Side-chain replacements in a minibinder against ACR

The target is the bacterial protein ACR, or possibly one domain of it: MKLINITNGAVLANMVQIADDFKTRLKGLIGRGGLKSDEALIIRPCKSVHTCFMRFPIDVIFLNEDLYILRIIENIQPYRFSPIVAGSRMVIEMPAGRLAATLTGVGHRIKLL

The starting binder has the sequence: GNYQFAVAFSGDSKDDYADYFAFQIGELIEAGLITKEDFKKMLESLDENYDVDSELVKEILDALDKDGNIDEEVLELFLELLRQILRQQ

This is the structural model for those sequences.
């Protein structure tokens, strides 16, 4: 499964995982070294995230139901809380720097292939 | 896998988010996925990262040192800390 910015054609990730079972989310990557460079995690439904107990920064995008980006937080450090993003239906987490490297911004549209 | 994120809050209320996060922390501790020391580090990191009442953080840390348990008193103080943080968002 690939994650594509269809506004500009950039590939955001080639390994996409979906977290929609909160029991498995409790065990997550807490204590782990990071996301692989070509990896993304989709969390749905979701309007806010926190990074408590993470060991690495990440890039985060908030998407509405039509997969348009409502909000971006780049390089969010461990032990932070995001705002509650009105209208968000899902969040995608990626390695820090991915959004800047792909010129991905608010208003861009995402596709899962 | 990639389920790091004990993080999916989908409501609209900051107070509900505080309750959800506190519940989530309790579940992580009960499952043995985080320790009391991890919880204390989190409190210290939040005190450093956010403009919160550091006396409240000290009260939580002191209560943990006395008994070593996260009881209803610790939880109530923790909820107030979370409300202070989330209101800054």
């Amino acid at each position: 499964m690939k994650l594509i910015n269809i506004t500009n054609g950039a590939v955001l990730a080639n390994m996409v995982q979906i977290a929609d079972d909160f029991k498995t989310r409790l065990k997550g990557l807490i204590g782990r070294g990071g996301l692989k460079s070509d990896e993304a995690l989709i969390i749905r439904p979701c309007k806010s995230v926190h990074t408590c107990f993470m060991r690495f920064p990440i890039d985060v995008i908030f998407l509405n139901e039509d997969l348009y980006i409502l909000r971006i937080i780049e390089n969010i450090q461990p032990y932070r809380f995001s705002p509650i993003v009105a209208g968000s239906r899902m969040v995608i987490e990626m390695p820090a720097g991915r959004l800047a490297a792909t010129l991905t911004g608010v208003g861009h549209r995402i596709k899962l292939l | 896998g990639n389920y790091q994120f004990a993080v999916a809050f989908s409501g609209d209320s900051k107070d509900d988010y505080a309750d959800y996060f506190a519940f989530q922390i309790g579940e992580l501790i009960e499952a043995g996925l985080i320790t009391k020391e991890d919880f204390k580090k989190m409190l210290e990191s939040l005190d450093e990262n956010y403009d919160v009442d550091s006396e409240l953080v000290k009260e939580i840390l002191d209560a943990l040192d006395k008994d070593g348990n996260i009881d209803e008193e610790v939880l109530e103080l923790f909820l107030e800390l979370l409300r202070q943080i989330l209101r800054q968002q």

All structures here are computed, and each reported effect on binding rests on a calculated interface score rather than an experiment.

The first design makes two replacements in the binder, D12→M and Y50→W. D12 forms a salt bridge with target K47, while Y50 rests on target R80 and hydrogen-bonds to the backbone of target F81. Predicted affinity decreases sharply, and the starting binder stands. Methionine, being uncharged, cannot keep the salt bridge and only grazes target I84. W50 lies against target R80 and F81 but bonds to the backbone of Y79 instead. The binder shifts, and its F9 loses backbone hydrogen bonds to target K47 and S48. Either replacement could have upset the fit.

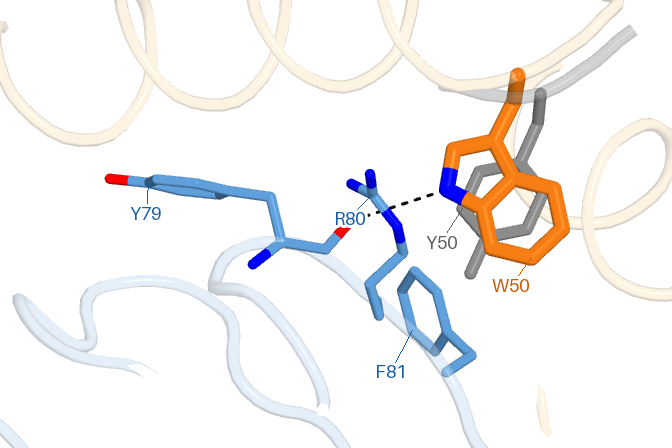
Binder Y50→W beside target Y79, R80 and F81, with the old side chain in gray, the new one in orange and target residues in blue. The close-ups each come from a single predicted structure, whose polar contacts are dashed; the text goes by what most predictions agree on, which may be fewer bonds.

The next design, again built on the starting binder, carries Q4→N, S10→N and G11→V. Q4 lies against target M54 and F56, S10 meets P45, and G11 brushes K47 and I84. The combination is predicted to be neutral and is not kept. The shorter N4 makes only glancing contacts, N10 stays on target P45, and V11 takes up target I84 as binder F9 releases it. Gains and losses appear to cancel.

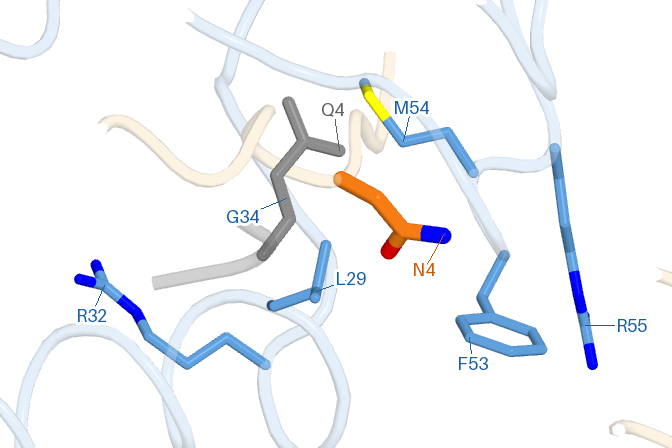
Q4→N near target R32, M54 and R55, with the old binder laid onto the new pose.

A8→F and S45→E alter a loop residue touching target C46 and a helical residue touching target Y79. By the model, this design is about as likely to bind as the starting one, which is retained. F8 reaches target F22 and R25, and E45 still meets Y79. The added aromatic contact may be offset nearby, where binder F9 loses its backbone bond to target S48 and binder S10 leaves target P45.

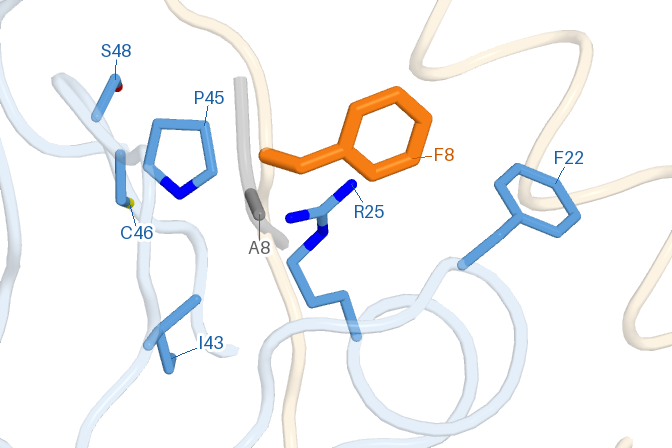
A8→F with target F22, R25, P45 and C46.

Three aromatic residues enter with E27→F, D38→F and M42→Y. E27 contacts target L26, D38 contacts F53, and M42 fits against C52, F53 and Y79. The set is predicted to be strongly deleterious and is discarded. The model cannot place this binder reliably, so new contacts cannot be read. One possibility is that rigid rings at 38 and 42 crowd target F53, where flexible methionine could adapt.

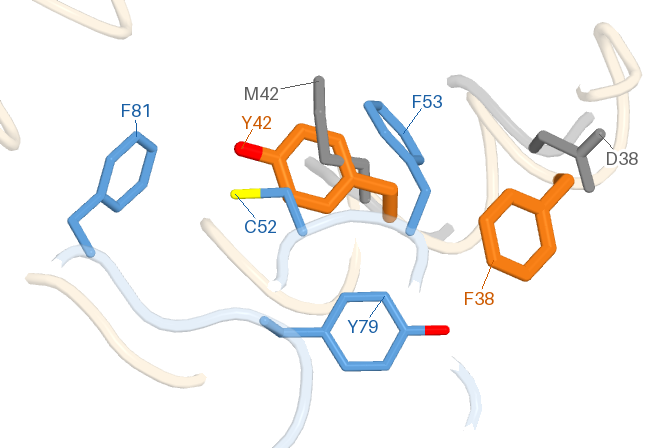
M42→Y and D38→F with target C52, F53, Y79 and F81.

Near the binder's C-terminus come L86→Q and Q89→R. L86 presses on target F81, and Q89 lightly touches F81, S82 and P83. The result is inferior by the score to the starting binder. R89 contacts target F81 and hydrogen-bonds to S48 and the backbone of S82, but Q86 scarcely reaches F81, and the binder loop at 8 to 10 loses contacts. Polar bonds at the rim may be poor compensation for a leucine covering an aromatic ring.

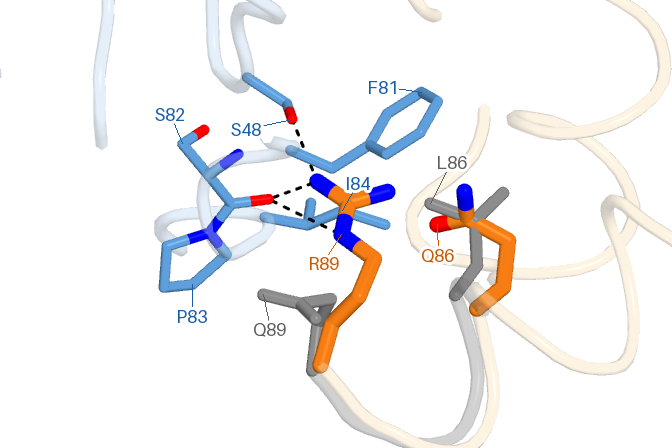
Q89→R and L86→Q with target S48, F81, S82 and P83.

At the other end, N2→L and Q4→W replace a residue that skims target E39 and one that lies on target M54 and F56. Predicted affinity is essentially unchanged, so neither is adopted. L2 finds no lasting partner, and W4 settles on target L26. Position 4 accepts both smaller and larger side chains, which suggests that it contributes little.

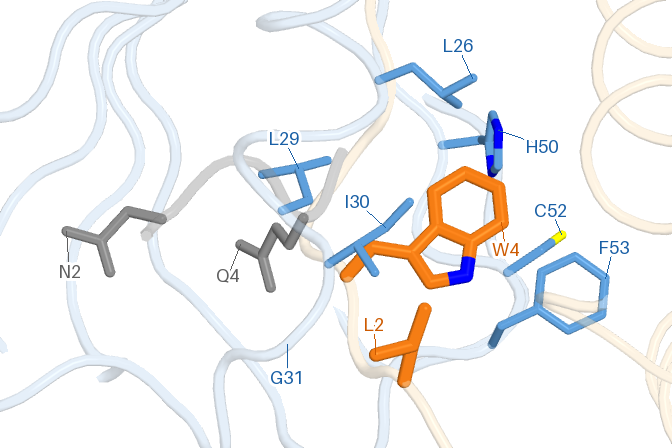
Q4→W and N2→L with target L26, L29 and I30.

Another design combines Y3→P, A8→I and L33→F. Y3 grazes target I18 and L29, A8 touches C46, and L33 lies along K27. The combination is predicted to be beneficial, and all three replacements pass into the best design so far. P3 and I8 have no persistent target contact, whereas F33 spans target L26 and K27. The binder shifts: its F9 gives up the backbone bonds to target K47 and S48, its K14 reaches target I84, and its Y17 lies on target K47 and bonds to that residue's backbone. Broader nonpolar cover from F33 may help, but so may the repositioning, and no single replacement can be credited.

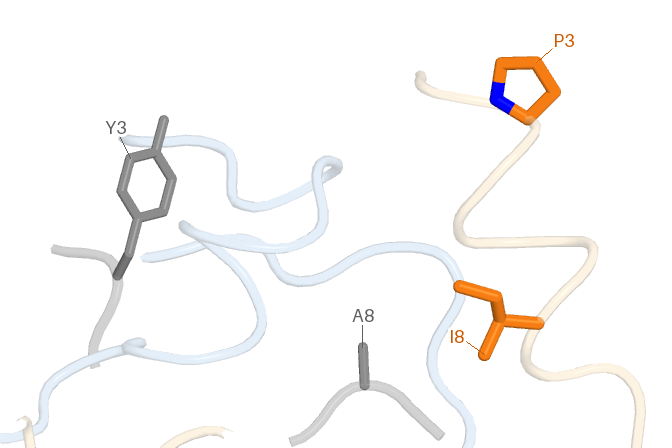
Y3→P and A8→I, with the old binder laid onto the new pose and no target residue close enough to draw.

On this new background, L46→I and Y50→L change the leucine against target Y79 and F81 and the tyrosine that rests on target R80 and bonds to the F81 backbone. By the model, the design is far less likely to bind, and it is dropped. No dependable complex emerges. Leucine has no hydrogen-bonding side chain, and isoleucine branches closer to the backbone than the residue it replaces. Together with the tryptophan design, this hints that position 50 depends on tyrosine's particular shape and hydroxyl.

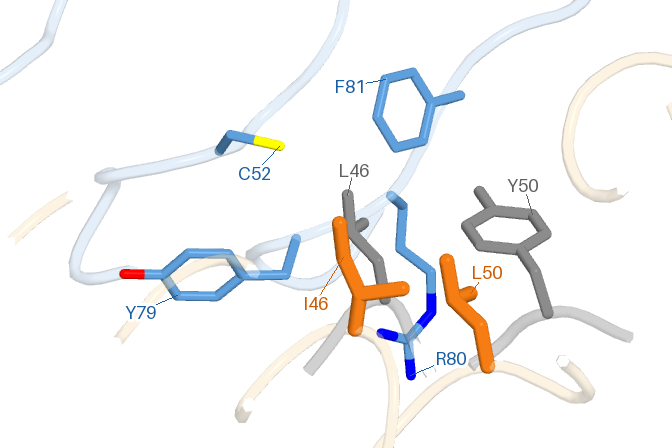
Y50→L and L46→I with target Y79, R80 and F81.

Y20→F, F39→M and M42→P are applied together. Y20 hydrogen-bonds to target R25, F39 just reaches F53, and M42 contacts C52, F53 and Y79. The design is markedly inferior by the score to the best design so far. F20 lacks the hydroxyl that bonded to target R25, M39 meets F53, and P42 keeps methionine's partners, although the pose moves. Proline has no backbone NH and may distort the third helix, so an unchanged set of partners need not mean an unchanged fit.

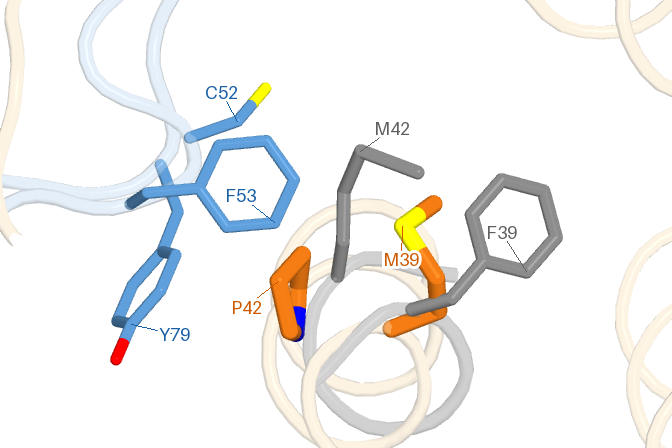
M42→P and F39→M with target C52, F53 and Y79.

The following design has G1→R, Y20→L and N49→V. G1 has no stable contact, Y20 bonds to target R25, and N49 bonds to target R80 and the backbone of Y79. Predicted affinity decreases, and the set is left behind. L20 loses touch with the target, and V49 rests on R80 without either hydrogen bond. R1 meets target P45 but brings a positive charge close to target R25. Both the missing bonds and the repulsion are plausible costs.

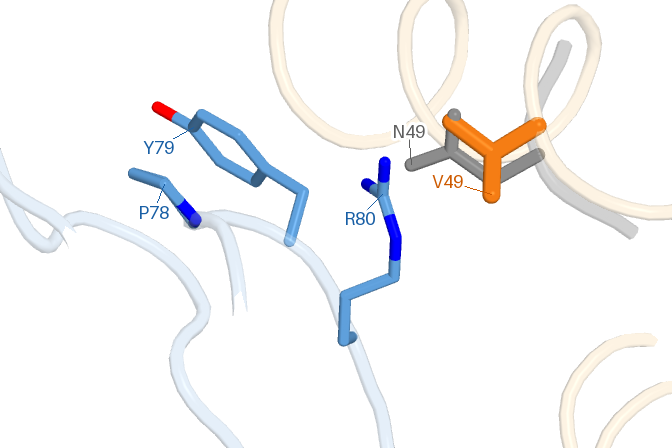
N49→V with target P78, Y79 and R80.

Two leucines change in L28→K and L86→I. L28 sits among target L26, I30 and F53, and L86 lies on target F81. A large deleterious effect is predicted, and both leucines stay. The calculation yields no trustworthy binding geometry. Burying a charged lysine among three hydrophobic residues is a likely penalty, although the altered branching at 86 may also matter.

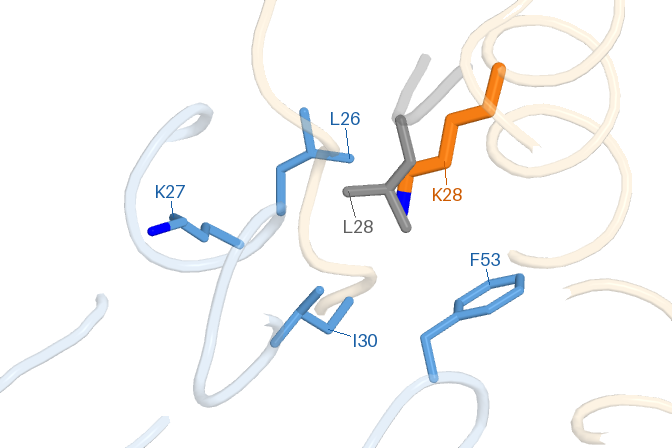
L28→K with target L26, K27, I30 and F53, the variant laid onto the earlier design's pose.

N2→T and E27→D involve a residue that brushes target D20 and a glutamate lying across target F22 and L26. The model rates this binder less likely to bind than the best design so far. T2 holds no steady contact, and D27 reaches only target L26. The pose shifts, separating binder K14 from target I84 and binder Y17 from target K47. Since the charge is conserved, glutamate's extra methylene may be what suits this nonpolar surface.

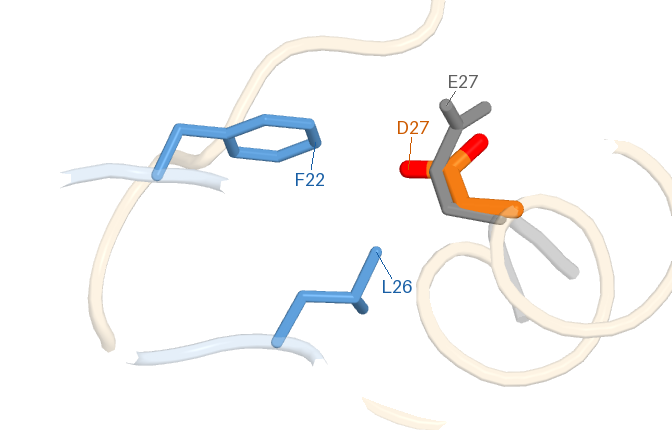
E27→D with target F22 and L26.

Next are Y17→F and F33→T. Y17 contacts target K47, S48 and I84 and bonds to the K47 backbone, while F33 covers target L26 and K27. The pair is predicted to be deleterious and is not carried forward. In a displaced pose, F17 lies on target F81, T33 only skims I30, and binder F21 leaves target S48 and V49. Threonine is probably too small to stand in for the ring, but its effect cannot be separated from the loss of the tyrosine hydroxyl.

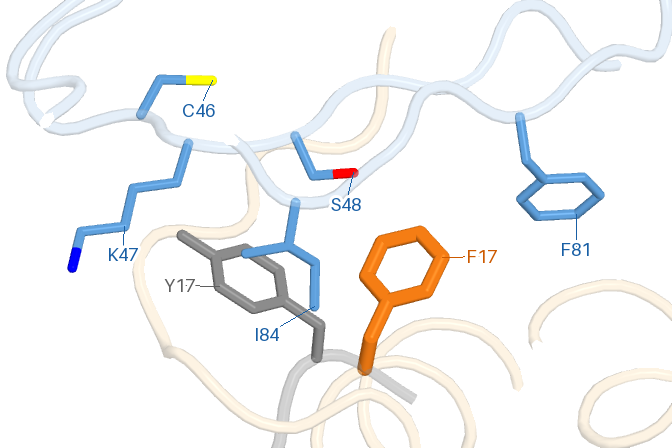
Y17→F with target K47, S48, F81 and I84.

In the design with N2→S, D38→E and S45→P, the original residues touch target D20 (faintly), F53 and Y79, respectively. By the score it is inferior, leaving the best design so far in place. S2 has no regular partner, while E38 and P45 preserve the old contacts. The losses lie elsewhere and include the salt bridge from binder D12 to target K47. Proline may strain the third helix, but the local contacts do not explain the result.

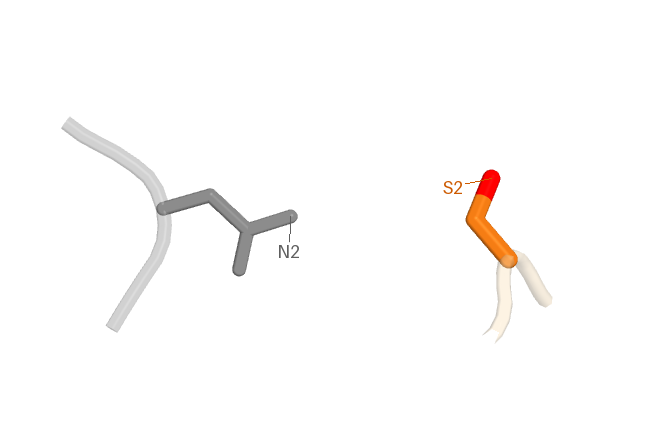
N2→S, with the old binder laid onto the new pose and no target residue near enough to draw.

F5→W, Y17→W and F39→I exchange three aromatic residues. F5 lies on target R25, Y17 on K47, S48 and I84, and F39 at the edge of F53. Predicted affinity decreases steeply, and none is kept. W5 makes only scattered light contacts, I39 has no steady one, and W17 meets target S48, F81 and I84 but not K47. As the binder moves, its F21 again leaves target S48 and V49. The larger indole rings may prevent the second helix from seating as before.

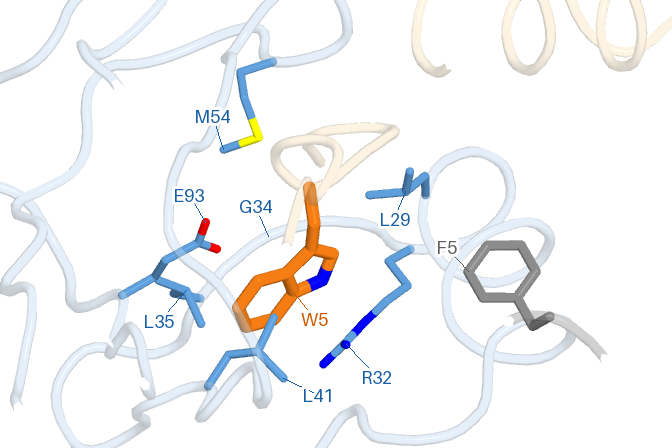
F5→W near target L29, M54 and E93, with the old binder laid onto the new pose.

A further design introduces F5→V, D12→Y and F21→S. F5 contacts target R25, D12 pairs with K47, and F21 nestles against S48, V49, H50 and F81. This binder is much less likely to bind, by the model, and is set aside. Neither V5 nor Y12 holds on to the target, and S21 barely reaches H50 and F81. Binder Y17 finds new backbone bonds to target V49 and S82 in the shifted pose, but these apparently cannot make up for two rings and a salt bridge.

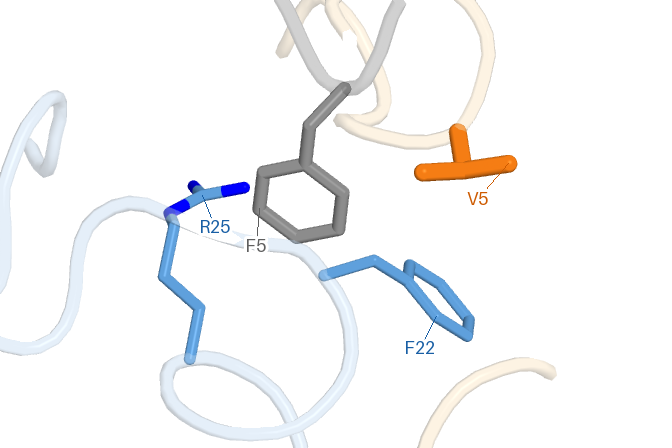
F5→V with target F22 and R25.

Y17→M and L28→F replace the tyrosine on target K47, S48 and I84 and the leucine among target L26, I30 and F53. The predicted effect is deleterious, so both original residues remain. The pose changes, with M17 meeting target S48, F81 and I84 and F28 retaining only L26. A flat ring appears to fit this hollow less well than leucine, suggesting that shape matters along with hydrophobicity, although M17 may share the cost.

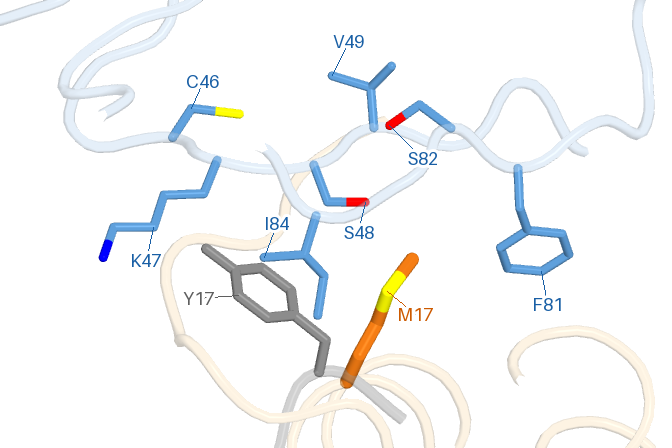
Y17→M with target K47, S48, F81 and I84.

Q4→N and V7→G shorten two residues of the binder's first helix, neither of which steadily contacts the target in the best design so far. Predicted affinity increases, and both replacements are kept. N4 and G7 also make no lasting contact, and binder Y17 even loses its contact and hydrogen bond with target K47, so that bond seems dispensable. The contacts do not account for the gain. Q4→N earlier belonged to a neutral design, but with other partners and on another background, so G7 cannot be singled out.

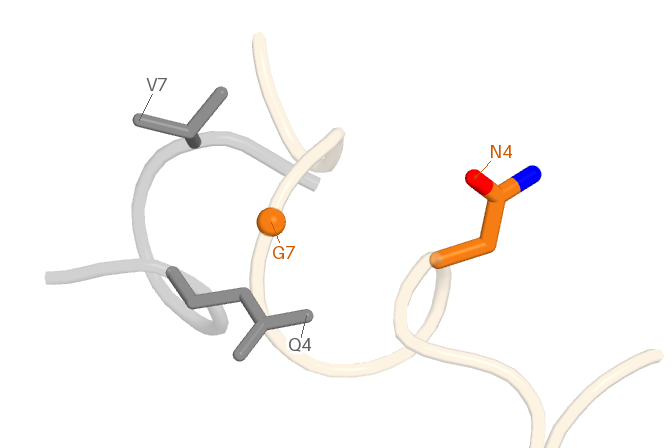
Q4→N and V7→G, with the old binder laid onto the new pose and no target residue within drawing range.

This last design is the best overall. It carries Y3→P, Q4→N, V7→G, A8→I and L33→F, is superior by the score to the starting binder, and has a confidently modelled interface. Its sequence is: GNPNFAGIFSGDSKDDYADYFAFQIGELIEAGFITKEDFKKMLESLDENYDVDSELVKEILDALDKDGNIDEEVLELFLELLRQILRQQ

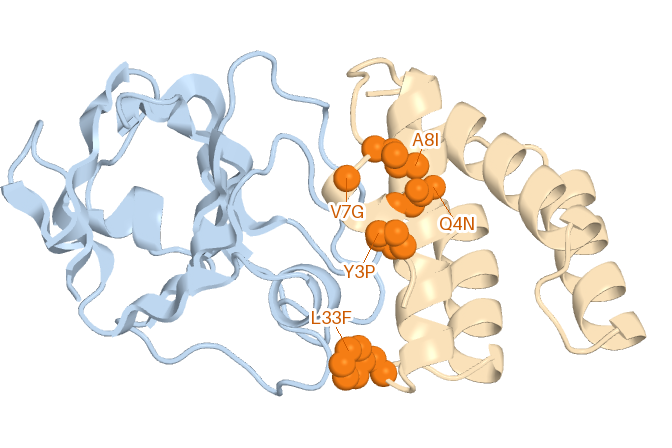
The final complex, with the target in pale blue, the binder in pale orange and the side chains that differ from the start as orange spheres.

The predictions favor a binder that covers two neighboring, largely nonpolar areas of ACR, although replacements always came in groups and each preference is an inference. Around target L26, K27, I30 and F53, they favor leucine at binder position 28 and phenylalanine at 33, supported by I25 and I34, with the full length of E27 reaching target F22. Around target Y79 and F81, they favor flexible methionine at 42 and leucines at 46 and 86, with L82 and I85 alongside. Binder F21 and Y17 supply well-fitted rings against target S48, extending to H50 and I84, respectively, and binder F5 covers target F22 and R25.

The favored polar groups have definite partners: binder D12 with target K47, Q24 with H50, and N49 and Y50 with the backbones of Y79 and F81. Binder positions 2, 4 and 8 tolerate variation. The predictions argue against charged or small polar residues at the hydrophobic contacts, larger rings where the fit is already close, proline within the third helix, positive charge near target R25, and giving up established salt bridges or hydrogen bonds for nonpolar bulk.